# Fitting a minibinder to a HEAT repeat protein

How do you grip a surface where small, greasy side chains lie between charged ones? That is the problem at this site on a HEAT repeat domain-containing protein from Actinomycetes. Its helices offer alanines, leucines and a tryptophan to pack against, alongside acidic residues and an arginine that need water or a polar partner.

Target sequence: MRADVYIGGERSEDELRSLQDWLGQEPAVRRAAALTLREKSAQPGSMGGVLDVLQLVTGNGWSAASFVLSVAAWRQTRPRAPQVTIRRGNTEISISDGTDAELRQVLAVLESRDSEGEPDGPDAGQGPRP

Starting minibinder, 80 residues: SKEIDKRLAKIAKKEFYQILKRYSDDSKQGNLSGLYRLEIKHDAIIRLLNYNGFHKQAKSYEKIFKKQKKIGKKDLKKLQ

Co-folded model of the target and the binder:
Amino acid sequence: MRADVYIGGERSEDELRSLQDWLGQEPAVRRAAALTLREKSAQPGSMGGVLDVLQLVTGNGWSAASFVLSVAAWRQTRPRAPQVTIRRGNTEISISDGTDAELRQVLAVLESRDSEGEPDGPDAGQGPRP
Amino acid sequence: SKEIDKRLAKIAKKEFYQILKRYSDDSKQGNLSGLYRLEIKHDAIIRLLNYNGFHKQAKSYEKIFKKQKKIGKKDLKKLQ
């Protein structure tokens, strides 16, 4: 499973680095997932070099429940708990307040069963957009 | 389990038991940095539970973790 994690605000890279460190200490995440901090897509003439996406790639033994709780708990360690947006395919969902309802919705997105073949692969020809 | 599932409460229960086990293991190994991080994680989960109205669960976990910390102090002294 692949998903992207975004944090809004002027300190997004710092918060994503903090989240990456926090998640890397969760055994369920560390054992079954890879977390990579990267730029959003490269764009001509607007390269800031800011790492603003935390990419999540999961394997066997992945626990979406442990991941979602860990993100929600991490938010509680911050002076101002930031909104965390998770994107999987064409679906975006946010943890804004850390409510049980929000966490259920994020779990549903991360636990949904996809057919083989993520749609992200076929977009290699997006270059000549106007 | 109930059809209207309190997913946060269930997930927090599982994670709390894992925190207890890891705290015990780290105490016996003298892993002070691990103990500190587990205390932070425990406190964050307590805040999350209280924010979502699971006050009895949060209070119960505070009592249990307080006892685990006392045991951890004894385990650390055995290493000295």
């Amino acid at each position: 499973m692949r998903a992207d994690v975004y944090i809004g605000g002027e300190r997004s890279e710092d918060e994503l680095r903090s989240l990456q460190d926090w998640l890397g200490q969760e055994p369920a995440v560390r054992r079954a997932a890879a977390l990579t901090l990267r730029e959003k897509s490269a764009q001509p003439g607007s390269m800031g070099g800011v790492l603003d996406v935390l990419q999540l790639v999961t394997g066997n033994g992945w626990s979406a429940a442990s991941f979602v709780l860990s993100v929600a708990a991490w938010r509680q360690t911050r002076p101002r708990a930031p909104q965390v947006t998770i994107r999987r395919g064409n679906t975006e969902i946010s943890i804004s307040d850390g409510t049980d309802a929000e966490l259920r919705q994020v779990l549903a997105v991360l636990e949904s069963r996809d057919s083989e073949g993520e749609p992200d692969g076929p977009d290699a020809g997006q270059g000549p957009r106007p | 389990s109930k059809e209207i599932d309190k997913r946060l409460a269930k997930i927090a229960k599982k994670e709390f038991y894992q925190i207890l086990k890891r705290y015990s293991d780290d105490s016996k190994q003298g892993n002070l940095s691990g103990l500190y991080r587990l205390e932070i994680k425990h406190d964050a989960i307590i805040r999350l539970l209280n924010y979502n109205g699971f006050h009895k669960q949060a209070k119960s976990y505070e009592k249990i973790f307080k006892k685990q910390k006392k045991i951890g102090k004894k385990d650390l002294k055995k290493l000295q």

All structures and outcomes here come from computer predictions of the interface, with nothing measured. Each variant is compared with the parent, the best design so far. Mutations are always in the binder, and target residues are marked as such.

## L48A

Problem: L48, on the binder's second helix, rests against target A72. Can you tell me if L48A compromises binding?

Solution: Yes, predicted binding is severely compromised. The variant has no reliable pose, so its contacts are unknown. Alanine may be too small to fill the space leucine leaves.

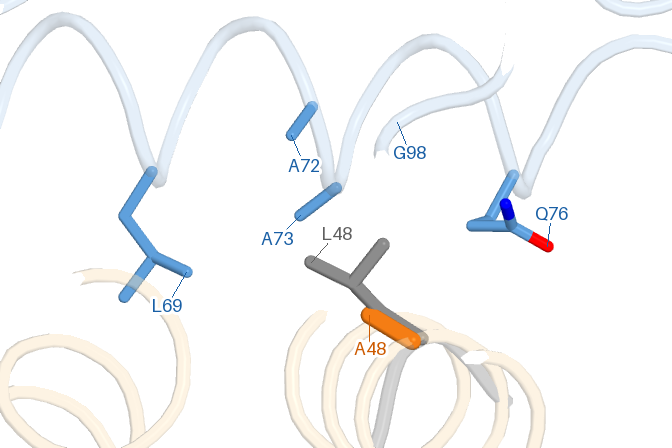
L48A laid onto the parent's pose near target L69, A72 and A73, with the old side chain gray, the new one orange and target residues blue. In every panel, a dashed line is a polar contact in that particular model; only those that persist from model to model count as bonds in the text.

## A12L+R47D

Problem: A12, on the first helix, grazes target L69, while R47 packs against target Q76 and hydrogen-bonds to its backbone. Is A12L+R47D better, worse or equivalent?

Solution: A worse binder, as modelled. The pose shifts and L12 packs against target L69, but D47 only brushes target Q76 and D100. Trading a hydrogen bond for neighboring negative charges may hurt, though the two mutations are not separated here.

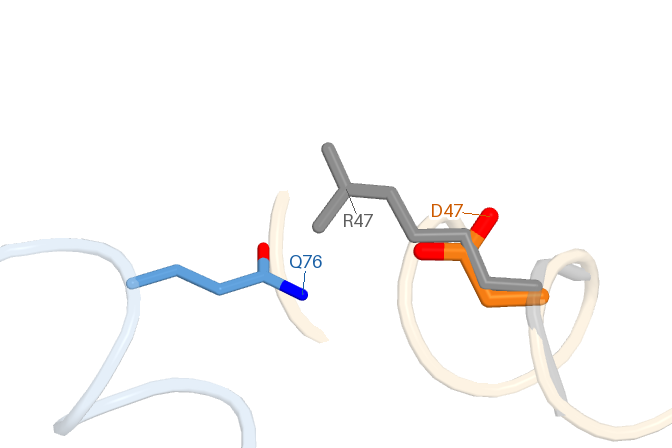
R47D beside target Q76, with the parent laid onto the new pose.

## R47P+L48F

Problem: R47 holds target Q76, and L48 meets target A72. Would you keep R47P+L48F or drop it?

Solution: Drop it; predicted binding suffers. No dependable pose emerges. Proline lacks a backbone NH and could disrupt the second helix, but either mutation might contribute.

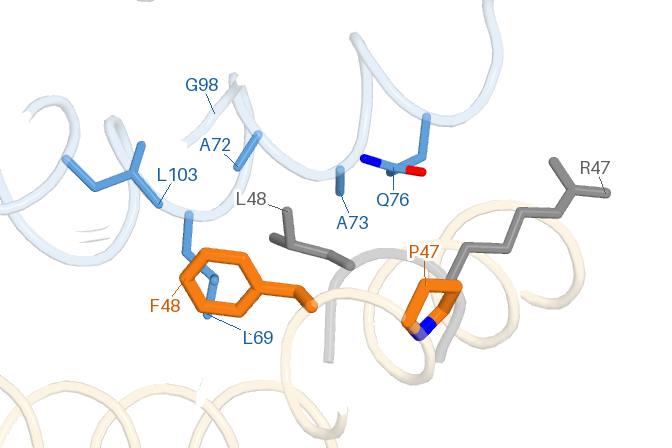
R47P+L48F near target A72, Q76 and L103.

## A12L+A44V

Problem: A12 just reaches target L69, and A44, on the second helix, sits against target A73. Does A12L+A44V reduce binding?

Solution: No, it greatly increases predicted binding, and this variant becomes the parent. In a shifted pose, L12 packs against target L69, V44 covers target L69 and A72, and binder E15 gains a hydrogen bond to target S63. The larger hydrophobic side chains probably enclose that leucine better, with the credit going to the pair.

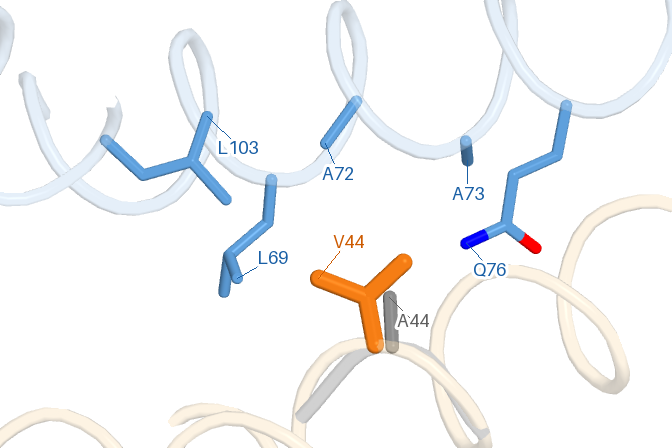
A44V near target L69, A72 and A73, with the previous parent laid onto the new pose.

## V44E

Problem: V44 nestles against target L69 and A72. Is V44E something I'd regret ordering?

Solution: Probably; computed binding gets far worse. E44 retains only target A72, and binder R37 loses its bonds to target E26 and the W22 backbone. Burying a carboxylate in this nonpolar patch is likely costly.

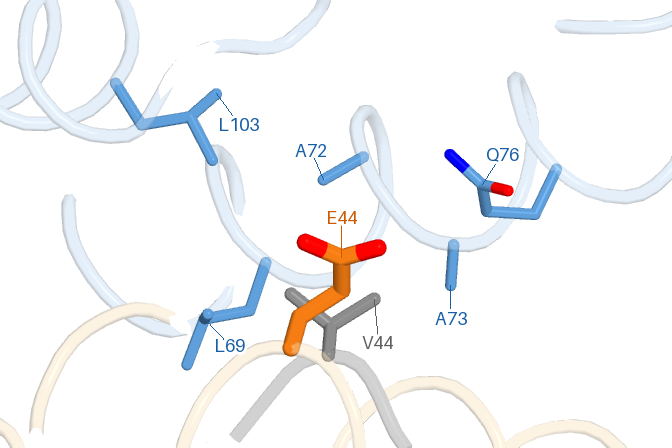
V44E facing target L69, A72 and A73.

## L48F

Problem: In the parent's current pose, L48 lies against target D100. Can you tell me if L48F compromises binding?

Solution: No, predicted binding is intact. F48 also reaches target L103 and R104, but binder V44 loses target L69 and binder R37 loses a salt bridge. Gains and losses may cancel, and the parent keeps leucine.

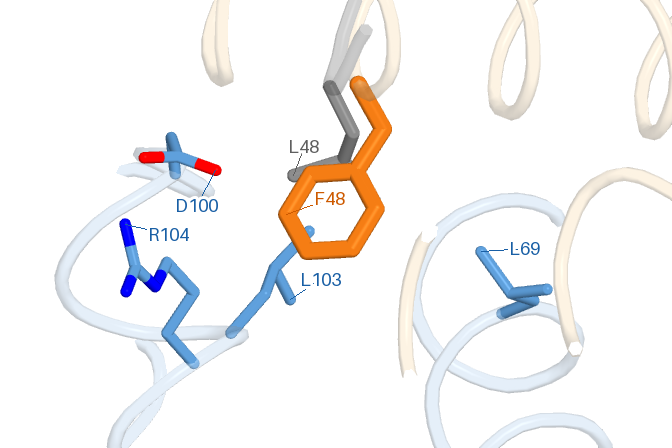
L48F beside target D100, L103 and R104.

## R47M

Problem: R47 now forms a salt bridge with target D100 and a hydrogen bond to the target G98 backbone. Is R47M better, worse or equivalent?

Solution: Equivalent in the prediction, so the parent stands. M47 gives up both bonds and merely skims target G98 and L103. Those bonds may barely repay the cost of displacing water.

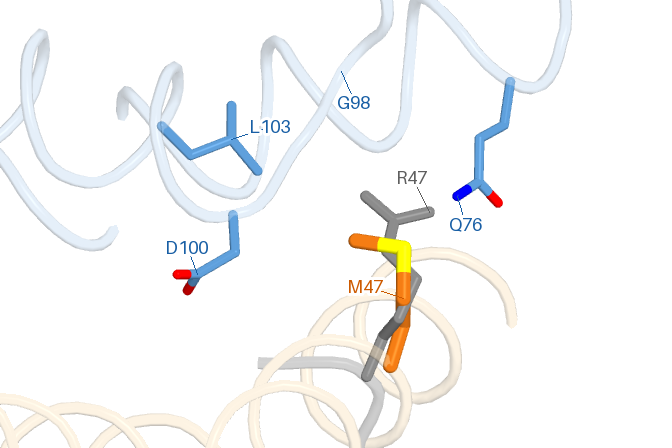
R47M near target G98, D100 and L103.

## R22E

Problem: R22, on the first helix, makes a salt bridge with target E26 and leans on target P27. Would you keep R22E or drop it?

Solution: Keep it; predicted binding improves, making this the parent. E22 still touches target P27 but sits near the like charge of target E26, so its own contacts don't explain the gain. Changes elsewhere may help: binder S33 hydrogen-bonds to target Q25, and binder R37 and K41 gain packing against target E26 and S70, respectively.

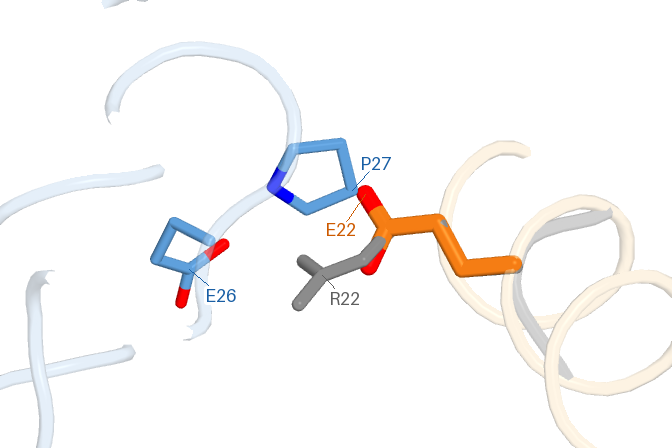
R22E beside target E26 and P27, with the previous parent laid onto the new pose.

## I40Y

Problem: I40, on the second helix, contacts target A73 and Q76. Does I40Y reduce binding?

Solution: No, modelled binding holds. Y40 keeps both contacts and adds target W22 and T77, yet the wider reach brings no clear benefit. Isoleucine stays.

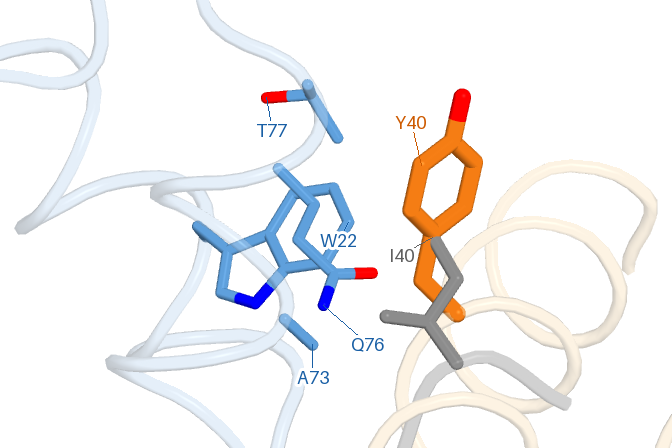
I40Y among target W22, A73, Q76 and T77.

## E15N

Problem: E15, on the first helix, hydrogen-bonds to target S63 and S66 and lies along target A65, S66 and L69. Would I regret ordering E15N?

Solution: Not really; expected binding is about unchanged. The shorter N15 keeps the bond to target S66 and the packing against target L69, which may suffice. The parent retains glutamate.

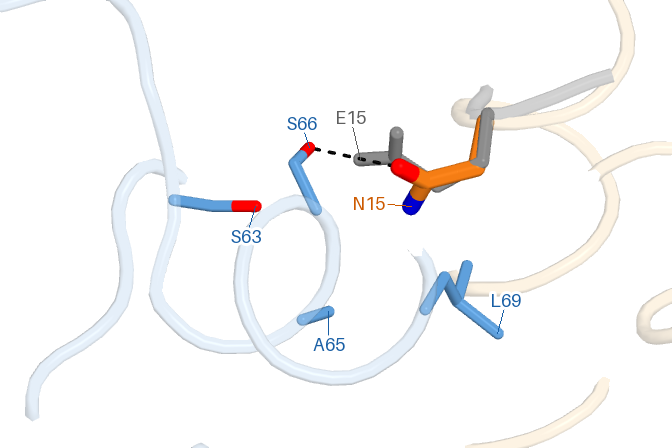
E15N near target S63, A65, S66 and L69.

## R47H

Problem: R47 pairs with the opposite charge of target D100. Can you tell me if R47H compromises binding?

Solution: No, computed binding stays level, and the parent remains. H47 rests against target D100 without the salt bridge, again suggesting that this bridge is dispensable.

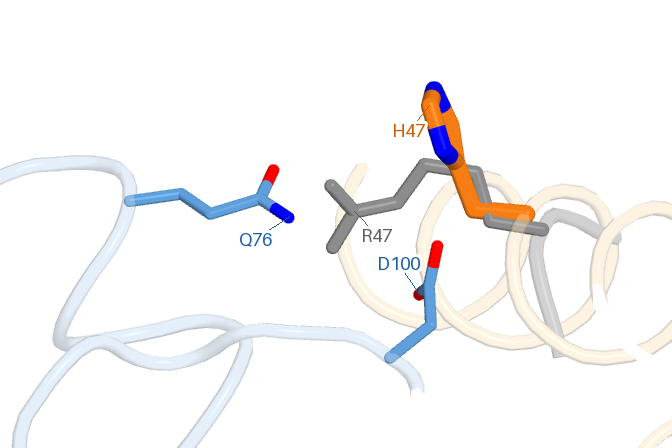
R47H beside target Q76 and D100.

## K41I

Problem: K41, on the second helix, forms a salt bridge with target E26 and contacts target L69 and S70. Is K41I better, worse or equivalent?

Solution: Equivalent, as predicted binding goes. I41 packs against target S70 and A73, perhaps making up for the lost charge pair with nonpolar contact. Lysine stays.

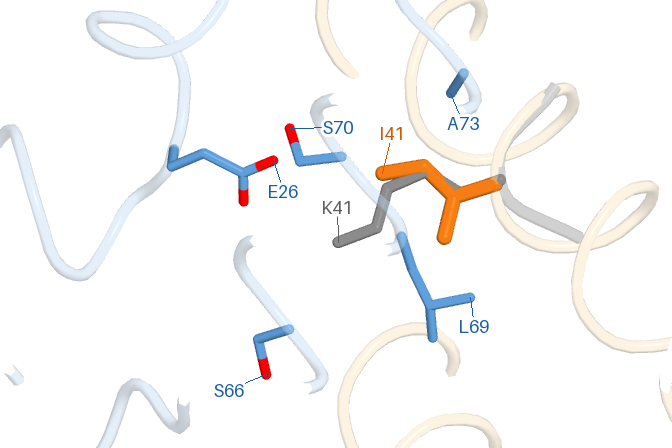
K41I near target E26, L69, S70 and A73.

## D5Q+S33Y

Problem: D5, on the first helix, makes a salt bridge with target R104, and S33, on the second, hydrogen-bonds to target Q25. Would you keep D5Q+S33Y or drop it?

Solution: Either way; predicted binding hardly shifts, and neither mutation is carried forward. Q5 scarcely reaches target R104, while Y33 lies against target Q25. New packing may offset the lost polar bonds, or both changes may matter little.

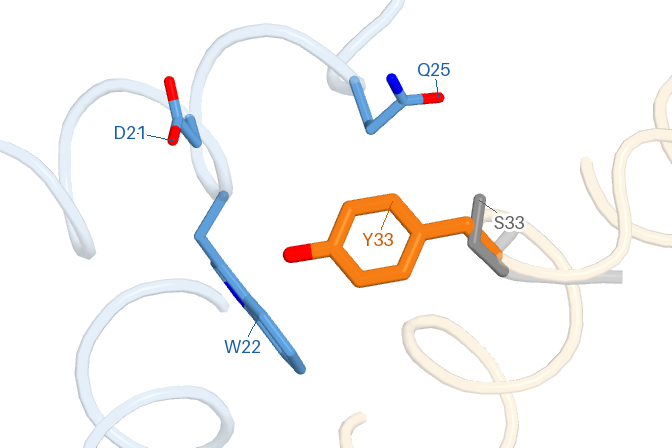
S33Y near target D21, W22 and Q25.

## I11R+R37V

Problem: I11, on the first helix, touches target E111. R37, on the second, spans target W22, Q25 and E26, forming a salt bridge with the last. Does I11R+R37V reduce binding?

Solution: Yes, it sharply reduces predicted binding. R11 adds a salt bridge to target E111, but V37 keeps only target W22, and binder E22, S33 and Y36 lose contacts too. Losing arginine's reach at position 37 is a plausible cause, though I11R could share the blame.

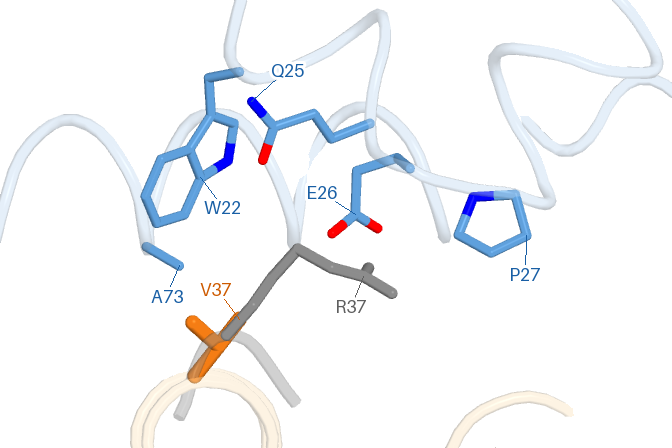
R37V facing target W22, Q25 and E26.

## N52M

Problem: N52, on the second helix, hydrogen-bonds to target R104. Is N52M something I'd regret ordering?

Solution: No, it improves predicted binding and becomes the parent. M52 and binder L48 now pack against target R104, and binder L8 gains target A108. Flexible methionine probably suits the hydrocarbon stem of that arginine.

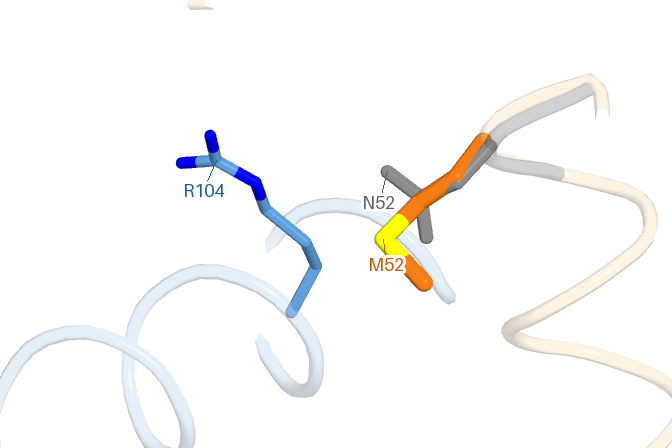
N52M beside target R104.

## Y36T

Problem: Y36, on the second helix, leans on target W22 and T77. Can you tell me if Y36T compromises binding?

Solution: No, modelled binding is about the same, and the parent stands. T36 makes no lasting target contact, and binder K41 loses its packing against target L69 and S70. The contacts don't explain why this costs so little.

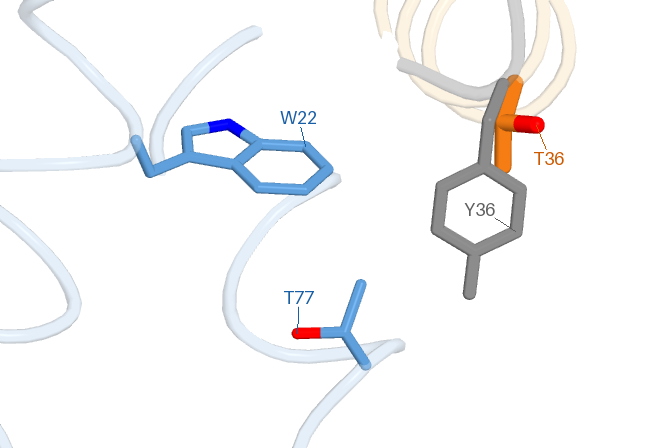
Y36T near target W22 and T77.

## I4E

Problem: I4, early in the first helix, lightly brushes target R104 and A108. Is I4E better, worse or equivalent?

Solution: Computed to be equivalent, so isoleucine stays. E4 packs more closely against both residues but forms no salt bridge. This peripheral position probably leaves the charge in water.

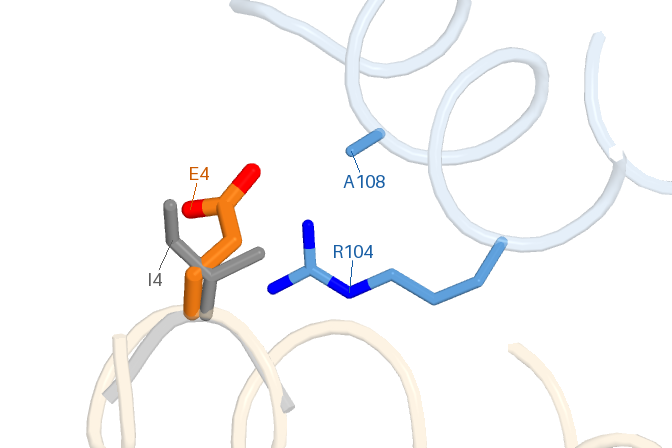
I4E beside target R104 and A108.

## M52W

Problem: M52 lies along target R104. Would you keep M52W or drop it?

Solution: Drop it; predicted binding suffers. W52 reaches target L107 as well as R104, but binder L8, E15 and S33 lose contacts with target R104, A65 and Q25, respectively. The rigid, bulky ring may nudge the binder out of place.

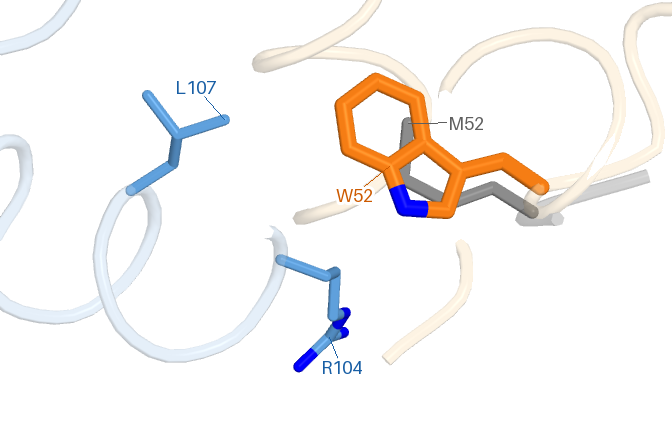
M52W beside target R104 and L107.

## A12L+R22E+A44V+N52M

The best design overall carries these four mutations. It is predicted to bind far better than the start, with a confidently modelled interface.

Final sequence: SKEIDKRLAKILKKEFYQILKEYSDDSKQGNLSGLYRLEIKHDVIIRLLNYMGFHKQAKSYEKIFKKQKKIGKKDLKKLQ

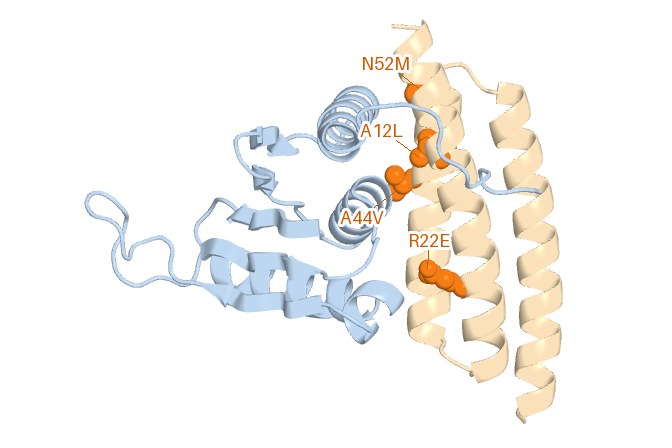
The whole final complex, with the target pale blue, the binder pale orange and the side chains that differ from the start as orange spheres.

## What this target wants from a binder

The predictions favor a hydrophobic center around target L69 and A72, supplied jointly by binder L12 and V44. Toward target L103 and R104, they favor a large nonpolar side chain at binder position 48, either leucine or phenylalanine, and methionine over asparagine or tryptophan at 52.

Near target E26, glutamate is preferred to arginine at binder position 22, despite the like charges. Binder I11 and R37 are worth retaining, since replacing them together is very costly in the models. Binder positions 4, 5, 15, 33, 36, 40 and 41 tolerate the substitutions tried, and 47 accepts methionine or histidine, so an extra contact or salt bridge is no guarantee of better predicted binding.

The predictions argue against a negative charge at binder position 44, a side chain as small as alanine at 48 and one as bulky as tryptophan at 52. Aspartate and proline at 47 are also suspect, although each appears only alongside another mutation.